Client: My target is an IclR-type helix-turn-helix domain protein from Betaproteobacteria: MNQIYLRYLVLAEALRKSNIDLSGIDDVGKKLLEAIAIRSAQGQPLVVTQTMELSDIASPATIHRRIGILLKAGLIQVQQTEQNQKIKFLVPTQMSIDYFDKLGKLMTSAMRT

My starting minibinder has 69 residues: SRLEEKMLKIIDKYGKTPKIREALIRAARIYIELAEEFAEDEETEELQEEIAMEFFMYSVKRIVKKLSQ

Folding the sequences together gives this model.
């Protein structure tokens, strides 16, 4: 137990010192981006309409505004299939993946001590 | 705008009482403003209008269900 919580504290300090962040993206936007990235990595990307049901993140209007912000920042993109162009899947861009990779590398480094 | 015209047709179809109609108009204004805020060119305008319509239709379903009971 003491080793695991100390590793967490080392990671938390490293995150604060690193200044790895997404300029112009608030906590709601980051939570939404994380949900989009997790579902994409699981092979079950979120559809735009499904984001409206993420009530633990924010209201539908707030989520809509954050989708706009994330699209404009180039952190997410829309994918459609030829079979049903009405369905819009939200997926992370390479910019988002690079951001998460930086965080993951920091986490790996903190765990090796 | 074409987004506004499409939303008005939906409001006329589903706004069966004054209370429902007023709520639908209020929701439409929110999503039109959001689409306009993020439209930078013709490609993004079309995408933002499509997203706004999806959020509006979600609101229509919830408003009609809530106010029809």
């Amino acid at each position: 137990m003491n080793q695991i919580y100390l590793r967490y504290l080392v990671l938390a300090e490293a995150l604060r010192k690193s200044n790895i962040d997404l300029s112009g993206i608030d906590d709601v936007g980051k939570k939404l981006l994380e949900a989009i990235a997790i579902r994409s990595a699981q092979g079950q990307p979120l559809v735009v309409t499904q984001t409206m049901e993420l009530s633990d993140i924010a209201s539908p209007a707030t989520i809509h505004r954050r989708i706009g912000i994330l699209l404009k920042a180039g952190l997410i993109q829309v994918q459609q299939t030829e079979q049903n162009q009405k369905i819009k899947f939200l997926v992370p861009t390479q910019m988002s993946i690079d951001y998460f990779d930086k965080l993951g590398k920091l986490m790996t480094s903190a765990m090796r001590t | 705008s074409r987004l506004e015209e499409k939303m008005l047709k939906i409001i006329d179809k589903y706004g069966k009482t004054p209370k429902i109609r007023e709520a639908l108009i209020r929701a439409a204004r929110i999503y039109i403003e959001l689409a306009e805020e993020f439209a930078e060119d013709e490609e993004t305008e079309e995408l933002q209008e499509e997203i706004a319509m999806e959020f509006f239709m979600y609101s229509v379903k919830r408003i009609v269900k809530k106010l029809s009971q």

What does the site look like?

Consultant: It is mostly helical. Binder helix 2 lies against target A61, H64, R65 and K72, while helix 3 covers the target's nonpolar V48, M52, P60 and I67 and reaches K88 in a loop. All structures and outcomes here come from computation, not experiment.

Client: The first round is A52Q, in helix 3, where the alanine grazes target H64. Does it improve predicted binding?

Consultant: No, it is a large regression. The variant finds no reliable binding pose, perhaps because glutamine needs more room than this position offers.

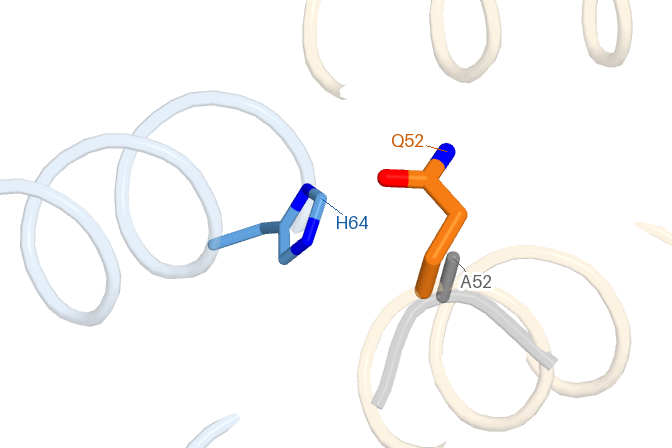
Binder A52Q beside target H64, with the old side chain gray, the new one orange and target residues blue. Here and below, any dashes link polar atoms that lie close in one sampled model; the text follows the consensus of the predictions, so the two can differ.

Client: Binder L34, in helix 2, rests on target H64 and R65. Is L34F expected to enhance or reduce affinity?

Consultant: Neither, so the starting design remains the incumbent. Phenylalanine touches the same two residues, and its extra bulk apparently adds little.

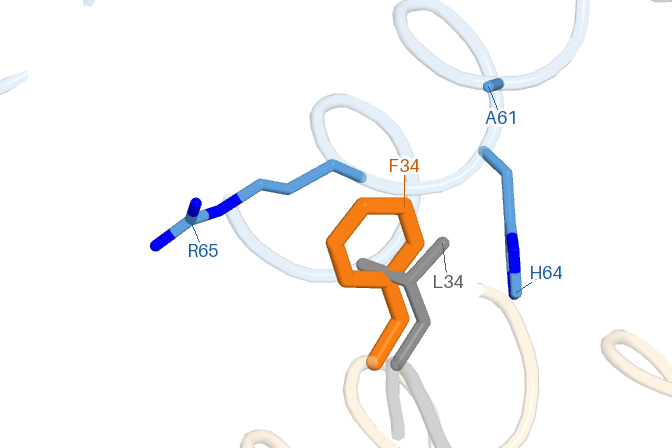
Binder L34F with target A61, H64 and R65.

Client: Next is F38N/L47M/F55N. F38 contacts target R65, G68, I69 and K72; L47 meets target V78 and K88; F55 covers target V48, M52, P60, H64 and I67. Where does it land relative to the incumbent?

Consultant: Far below it, with no convincing predicted complex. Replacing two broad rings with small polar amides probably removes much of the hydrophobic packing, though the three effects cannot be separated.

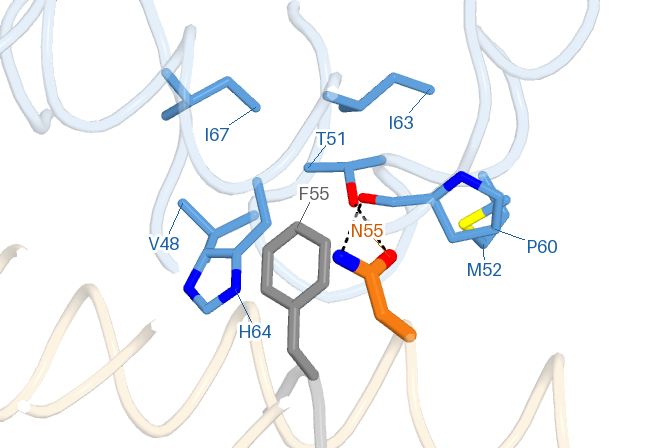
Binder F55N among target V48, M52, P60, H64 and I67.

Client: Binder I30 skims target A61, and I51 lightly touches target V48, H64, I67, L71 and K88. Is I30L/I51L a weaker or stronger partner?

Consultant: Stronger, by prediction, and it becomes the incumbent. L51 now sits against target V48, while L30 still only skims A61. Leucine branches farther from the backbone and may fit position 51 better, but neither substitution is tested alone here.

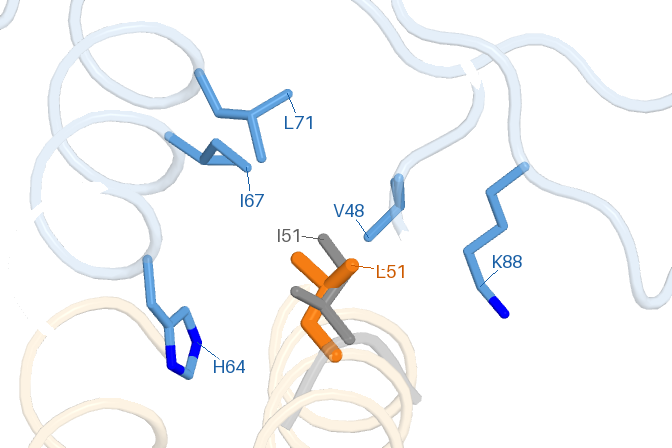
Binder I51L with target V48, H64, I67, L71 and K88.

Client: Does L47F/Q48L/L51F improve predicted binding? L47 lies on target V78 and K88, Q48 grazes target L71, and L51 meets target V48.

Consultant: No, it is a regression. F47 contacts target L71 and V78, and F51 target V48 and I67. L48 meets target H64, I67 and G68, with a backbone hydrogen bond to H64. However, helix 2 contacts rearrange, and binder E40 loses its salt bridge to target K72. Added bulk on one helix may unsettle the other.

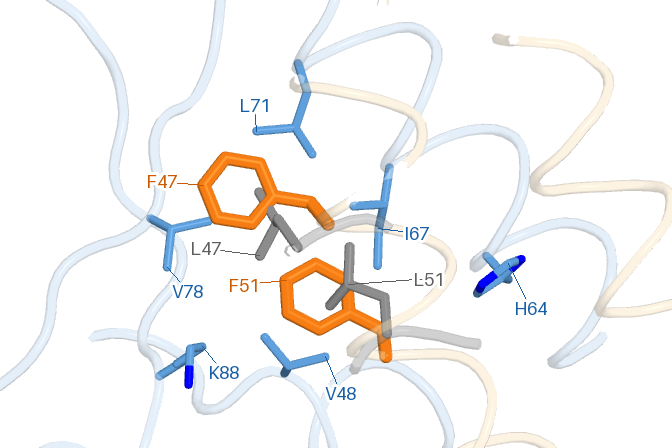
Binder L51F and L47F with target V48, I67, L71, V78 and K88.

Client: Binder E54 forms a salt bridge with target K88, and Y58 lies over target M52 and P60. Should E54N/Y58V enhance or reduce affinity?

Consultant: It is expected to reduce it. N54 touches target T49 and gives up the bridge. V58 keeps the tyrosine's partners, but binder F55 slips off target V48 and M52. These losses plausibly outweigh the new contacts helix 2 makes around target P60 and A61.

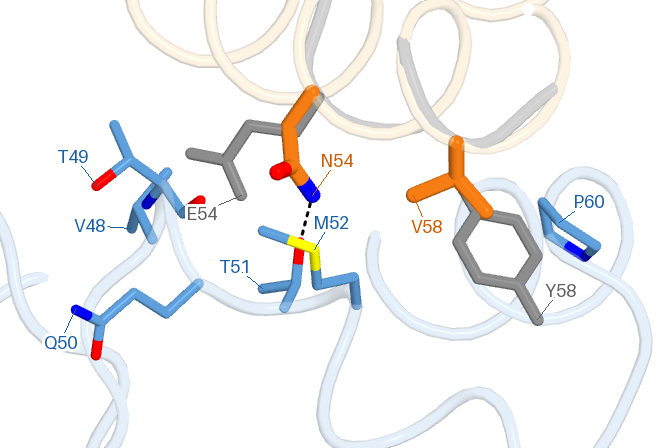
Binder E54N and Y58V near target T49, M52 and P60, with the old binder overlaid on the new pose.

Client: Where does F38S/F55M/Y58D land? F38 covers target R65, G68 and I69, F55 the target patch around M52 and I67, and Y58 target M52 and P60.

Consultant: Far below the incumbent, and no dependable pose is predicted. Losing three aromatic rings at once likely strips too much nonpolar surface from both helices.

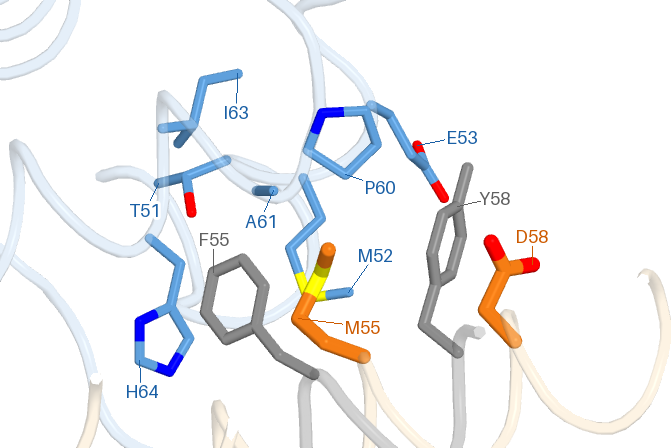
Binder F55M and Y58D with target M52, E53, P60 and H64.

Client: Binder E37 pairs with target R65, and E50 and E54 with target K88. Is E37K/E50Q/E54R a weaker or stronger partner?

Consultant: Much weaker in the prediction, without a credible docked arrangement. All three acids disappear, and two become positive charges where the target is already positive, so repulsion is a likely contributor.

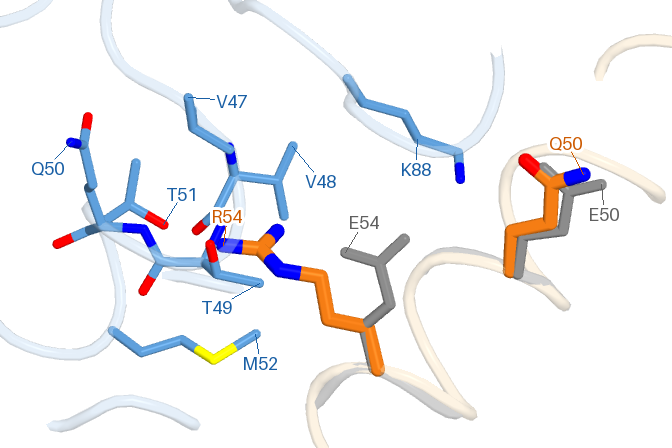
Binder E54R and E50Q near target V48, T49 and K88, overlaid on the earlier design's pose.

Client: E50W/A52N changes one partner of target K88 and the alanine beside target H64. Is predicted binding improved?

Consultant: No, it regresses sharply, and the binder's placement becomes uncertain. Crowding at 52 would agree with A52Q, although trading a salt bridge for a bulky tryptophan may also matter.

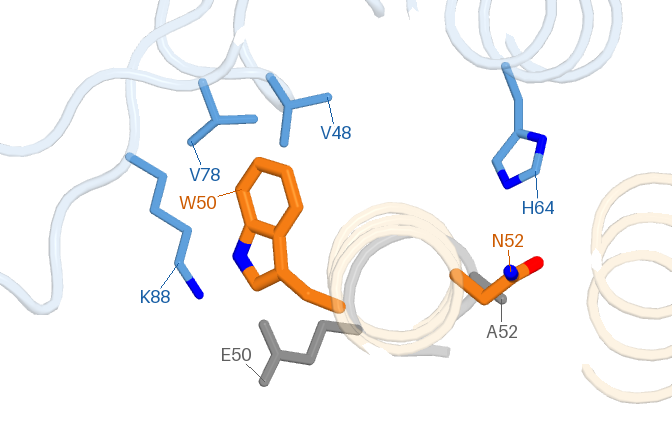
Binder E50W and A52N with target V48, H64, V78 and K88.

Client: Back to binder L34, against target H64 and R65. Is L34I expected to be enhancing or reducing?

Consultant: Enhancing, and it joins I30L/I51L in the incumbent. I34 keeps both neighbors, while binder F38 regains target K72 and F55 adds target I63. Branching nearer the backbone may let both helices settle more closely on the site.

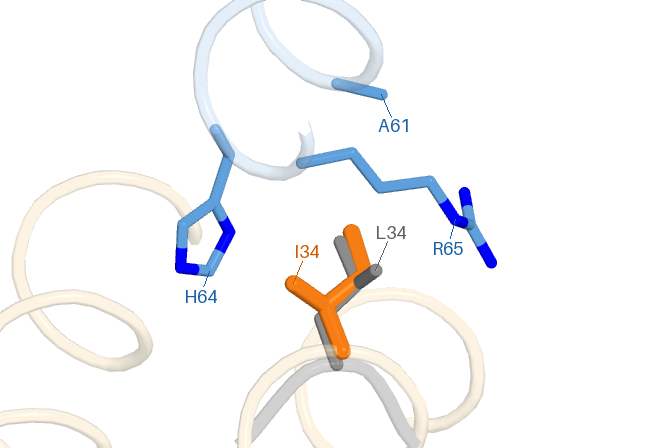
Binder L34I with target A61, H64 and R65.

Client: Where does Q48R/L51H/F55H land? Q48 brushes target H64, G68 and L71, L51 meets target V48, and F55 spans target V48, M52, P60, I63, H64 and I67.

Consultant: Far below the incumbent, with no trustworthy pose predicted. Histidine retains a ring at 55, but it is smaller and more polar. Burying two histidines and an arginine against this largely greasy surface is probably costly.

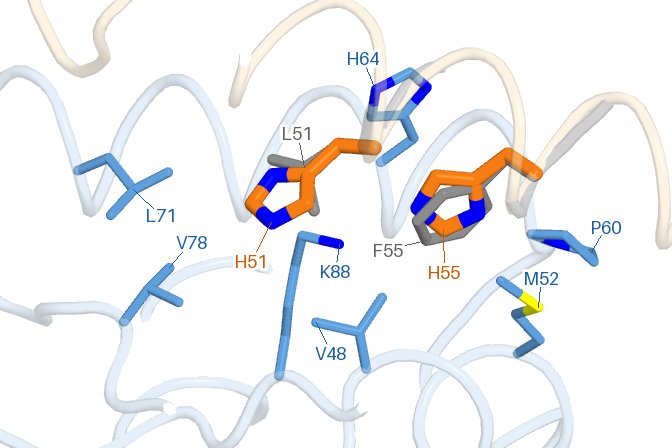
Binder F55H and L51H near target V48, M52, P60 and H64, overlaid on the earlier design's pose.

Client: Binder L30 now rests on target A61. Does reverting it with L30I make a weaker or stronger partner?

Consultant: Apparently neither, as modelled, so L30 stays. Isoleucine touches A61 only lightly. This tolerance hints that the earlier paired gain owes more to I51L, though position 34 has since changed.

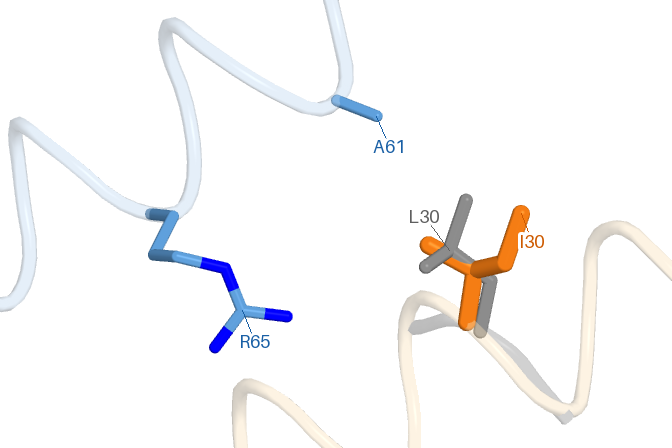
Binder L30I with target A61 and R65.

Client: Binder Y31 sits against target A61 and H64, and E37 bridges to target R65. Does Y31F/E37H improve predicted binding?

Consultant: No, it is a regression. F31 keeps both contacts and adds target P60, but H37 has no stable partner, and binder E40 leaves target K72. The missing salt bridge is the likelier cause, although a role for the tyrosine hydroxyl cannot be excluded.

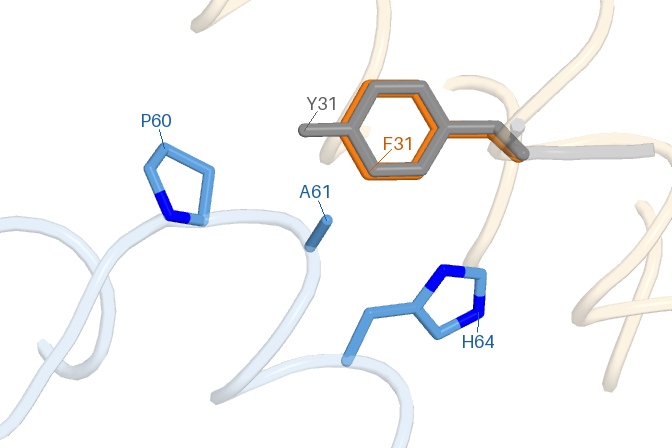
Binder Y31F with target P60, A61 and H64.

Client: Binder E50 lies along target K88 and pairs with its charge. Should E50M enhance or reduce affinity?

Consultant: It is expected to reduce it. Methionine still touches the lysine but cannot form a salt bridge. Binder L47 also loses target K88, and F55 loses target V48. This single substitution suggests that the charge matters beyond simple contact, perhaps by holding helix 3 in position.

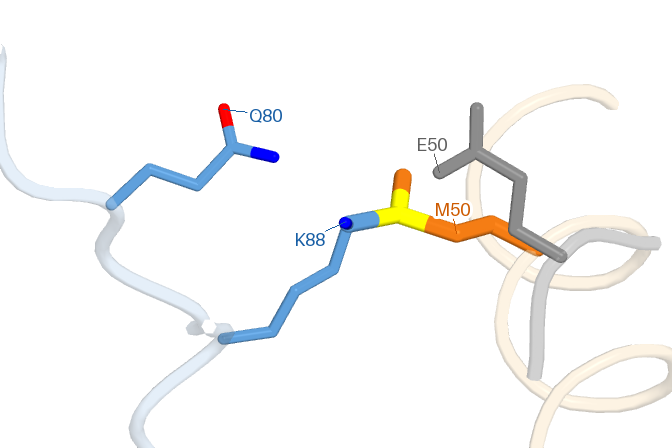
Binder E50M with target Q80 and K88.

Client: E37A/L51V/A52G alters the partners of target R65 and V48, plus the alanine near target H64. Where does it land?

Consultant: Far below the incumbent, with no well-defined predicted complex. Every side chain shrinks, plausibly costing a salt bridge and some packing, and glycine may loosen helix 3. No single substitution can take the blame.

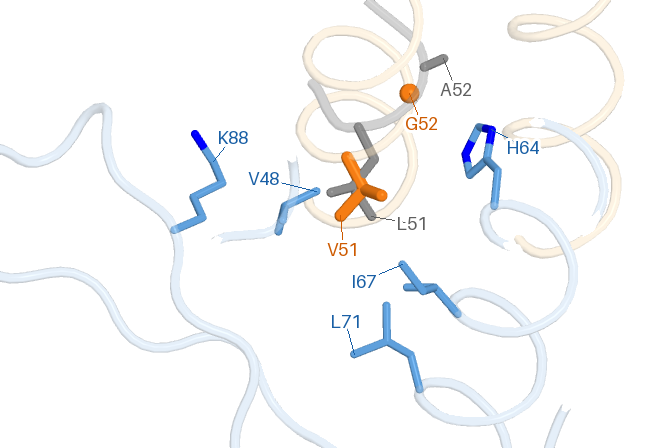
Binder L51V and A52G with target V48, H64, I67 and L71.

Client: Binder L47 contacts target V78 and K88, and E54 pairs with that lysine. Is L47Q/E54Q a weaker or stronger partner?

Consultant: Much weaker, according to the prediction. Q47 moves to target L71, and Q54 makes only glancing contacts, with no salt bridge. Binder E50 also loses its packing against target K88, and F55 against target V48. The nonpolar and charged contacts around K88 seem to support one another.

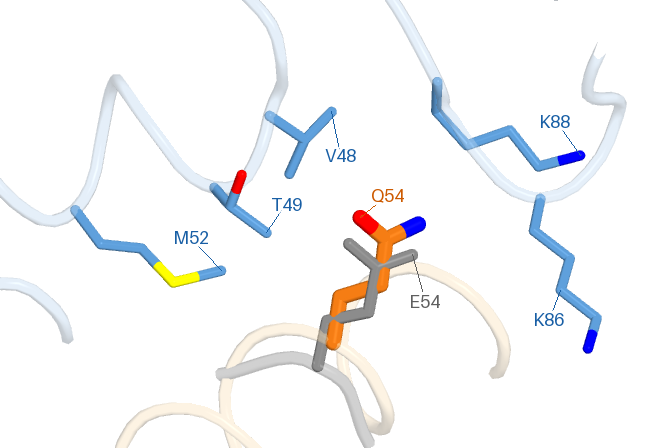
Binder E54Q with target V48, T49, M52, K86 and K88.

Client: In G15A/I34D/S59T, I34 touches target H64 and R65, while loop residue G15 and helix 3 residue S59 have no lasting target contact. Is predicted binding improved?

Consultant: Yes, and all three substitutions enter the incumbent. D34 keeps both contacts and adds a salt bridge to target R65. That is the most visible explanation, but A15 and T59, still without steady target contacts, could contribute through the binder's fold.

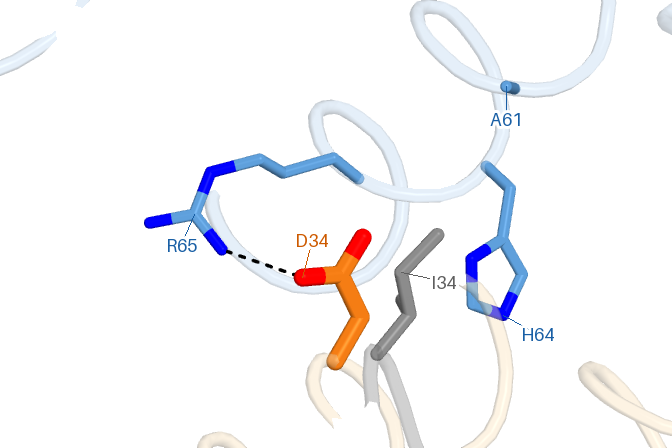
Binder I34D with target A61, H64 and R65.

Client: Binder Y58 lies over target M52, E53 and P60. Is Y58F expected to enhance or reduce affinity?

Consultant: Neither, so Y58 stays. Phenylalanine covers the same residues, suggesting that the hydroxyl contributes little here.

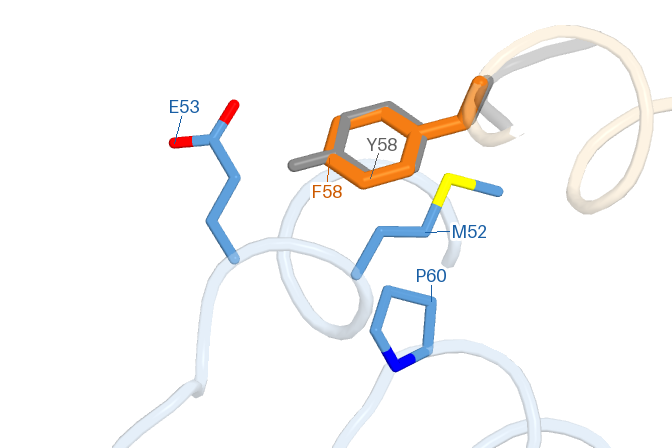
Binder Y58F with target M52, E53 and P60.

Client: Binder E37 pairs with target R65, and Q48 brushes target G68 and L71. Where does E37R/Q48W land?

Consultant: Below the incumbent in the prediction. W48 spreads over target H64, I67, G68 and L71, but R37 puts a positive charge close to target R65. Repulsion may outweigh the added packing, and the tryptophan itself is not shown to help.

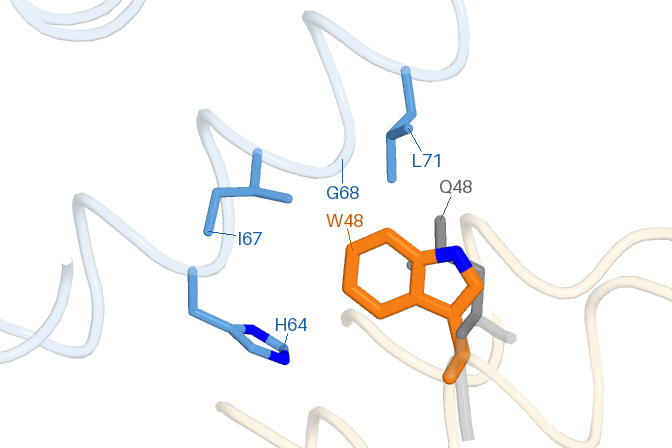
Binder Q48W with target H64, I67, G68 and L71.

Client: Which design is best overall?

Consultant: The one carrying G15A/I30L/L34D/I51L/S59T. It is predicted to bind far better than the start, with a confidently modelled interface: SRLEEKMLKIIDKYAKTPKIREALIRAARLYIEDAEEFAEDEETEELQEELAMEFFMYTVKRIVKKLSQ

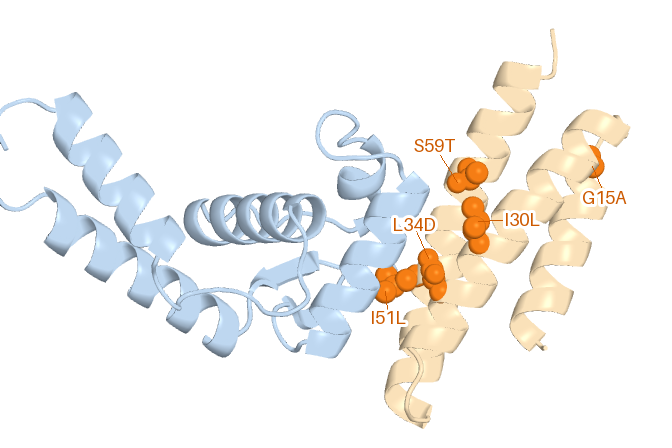
The whole final complex, with the target pale blue, the binder pale orange and side chains that differ from the start as orange spheres.

Client: What does this target want from a binder?

Consultant: The predictions favor a hydrophobic center flanked by acids. Binder F55 covers the target patch of V48, M52, P60, I63, H64 and I67, supported by leucines at 51 and 47 against target V48 and V78. Binder F38 covers target R65, G68, I69 and K72, and Y31 meets target A61 and H64, though the evidence for these side chains comes from combined substitutions. Tyrosine or phenylalanine serves at 58, and leucine or isoleucine at 30.

Around that center, they favor binder D34 and E37 facing target R65, and binder E50 and E54 facing target K88. Isoleucine also suits 34, and alanine is best kept at 52. They disfavor neutralizing or reversing the acids, making the central side chains polar, and enlarging 52. Extra bulk around 47, 48 and 51 can add contacts, but no variant carrying it comes out ahead.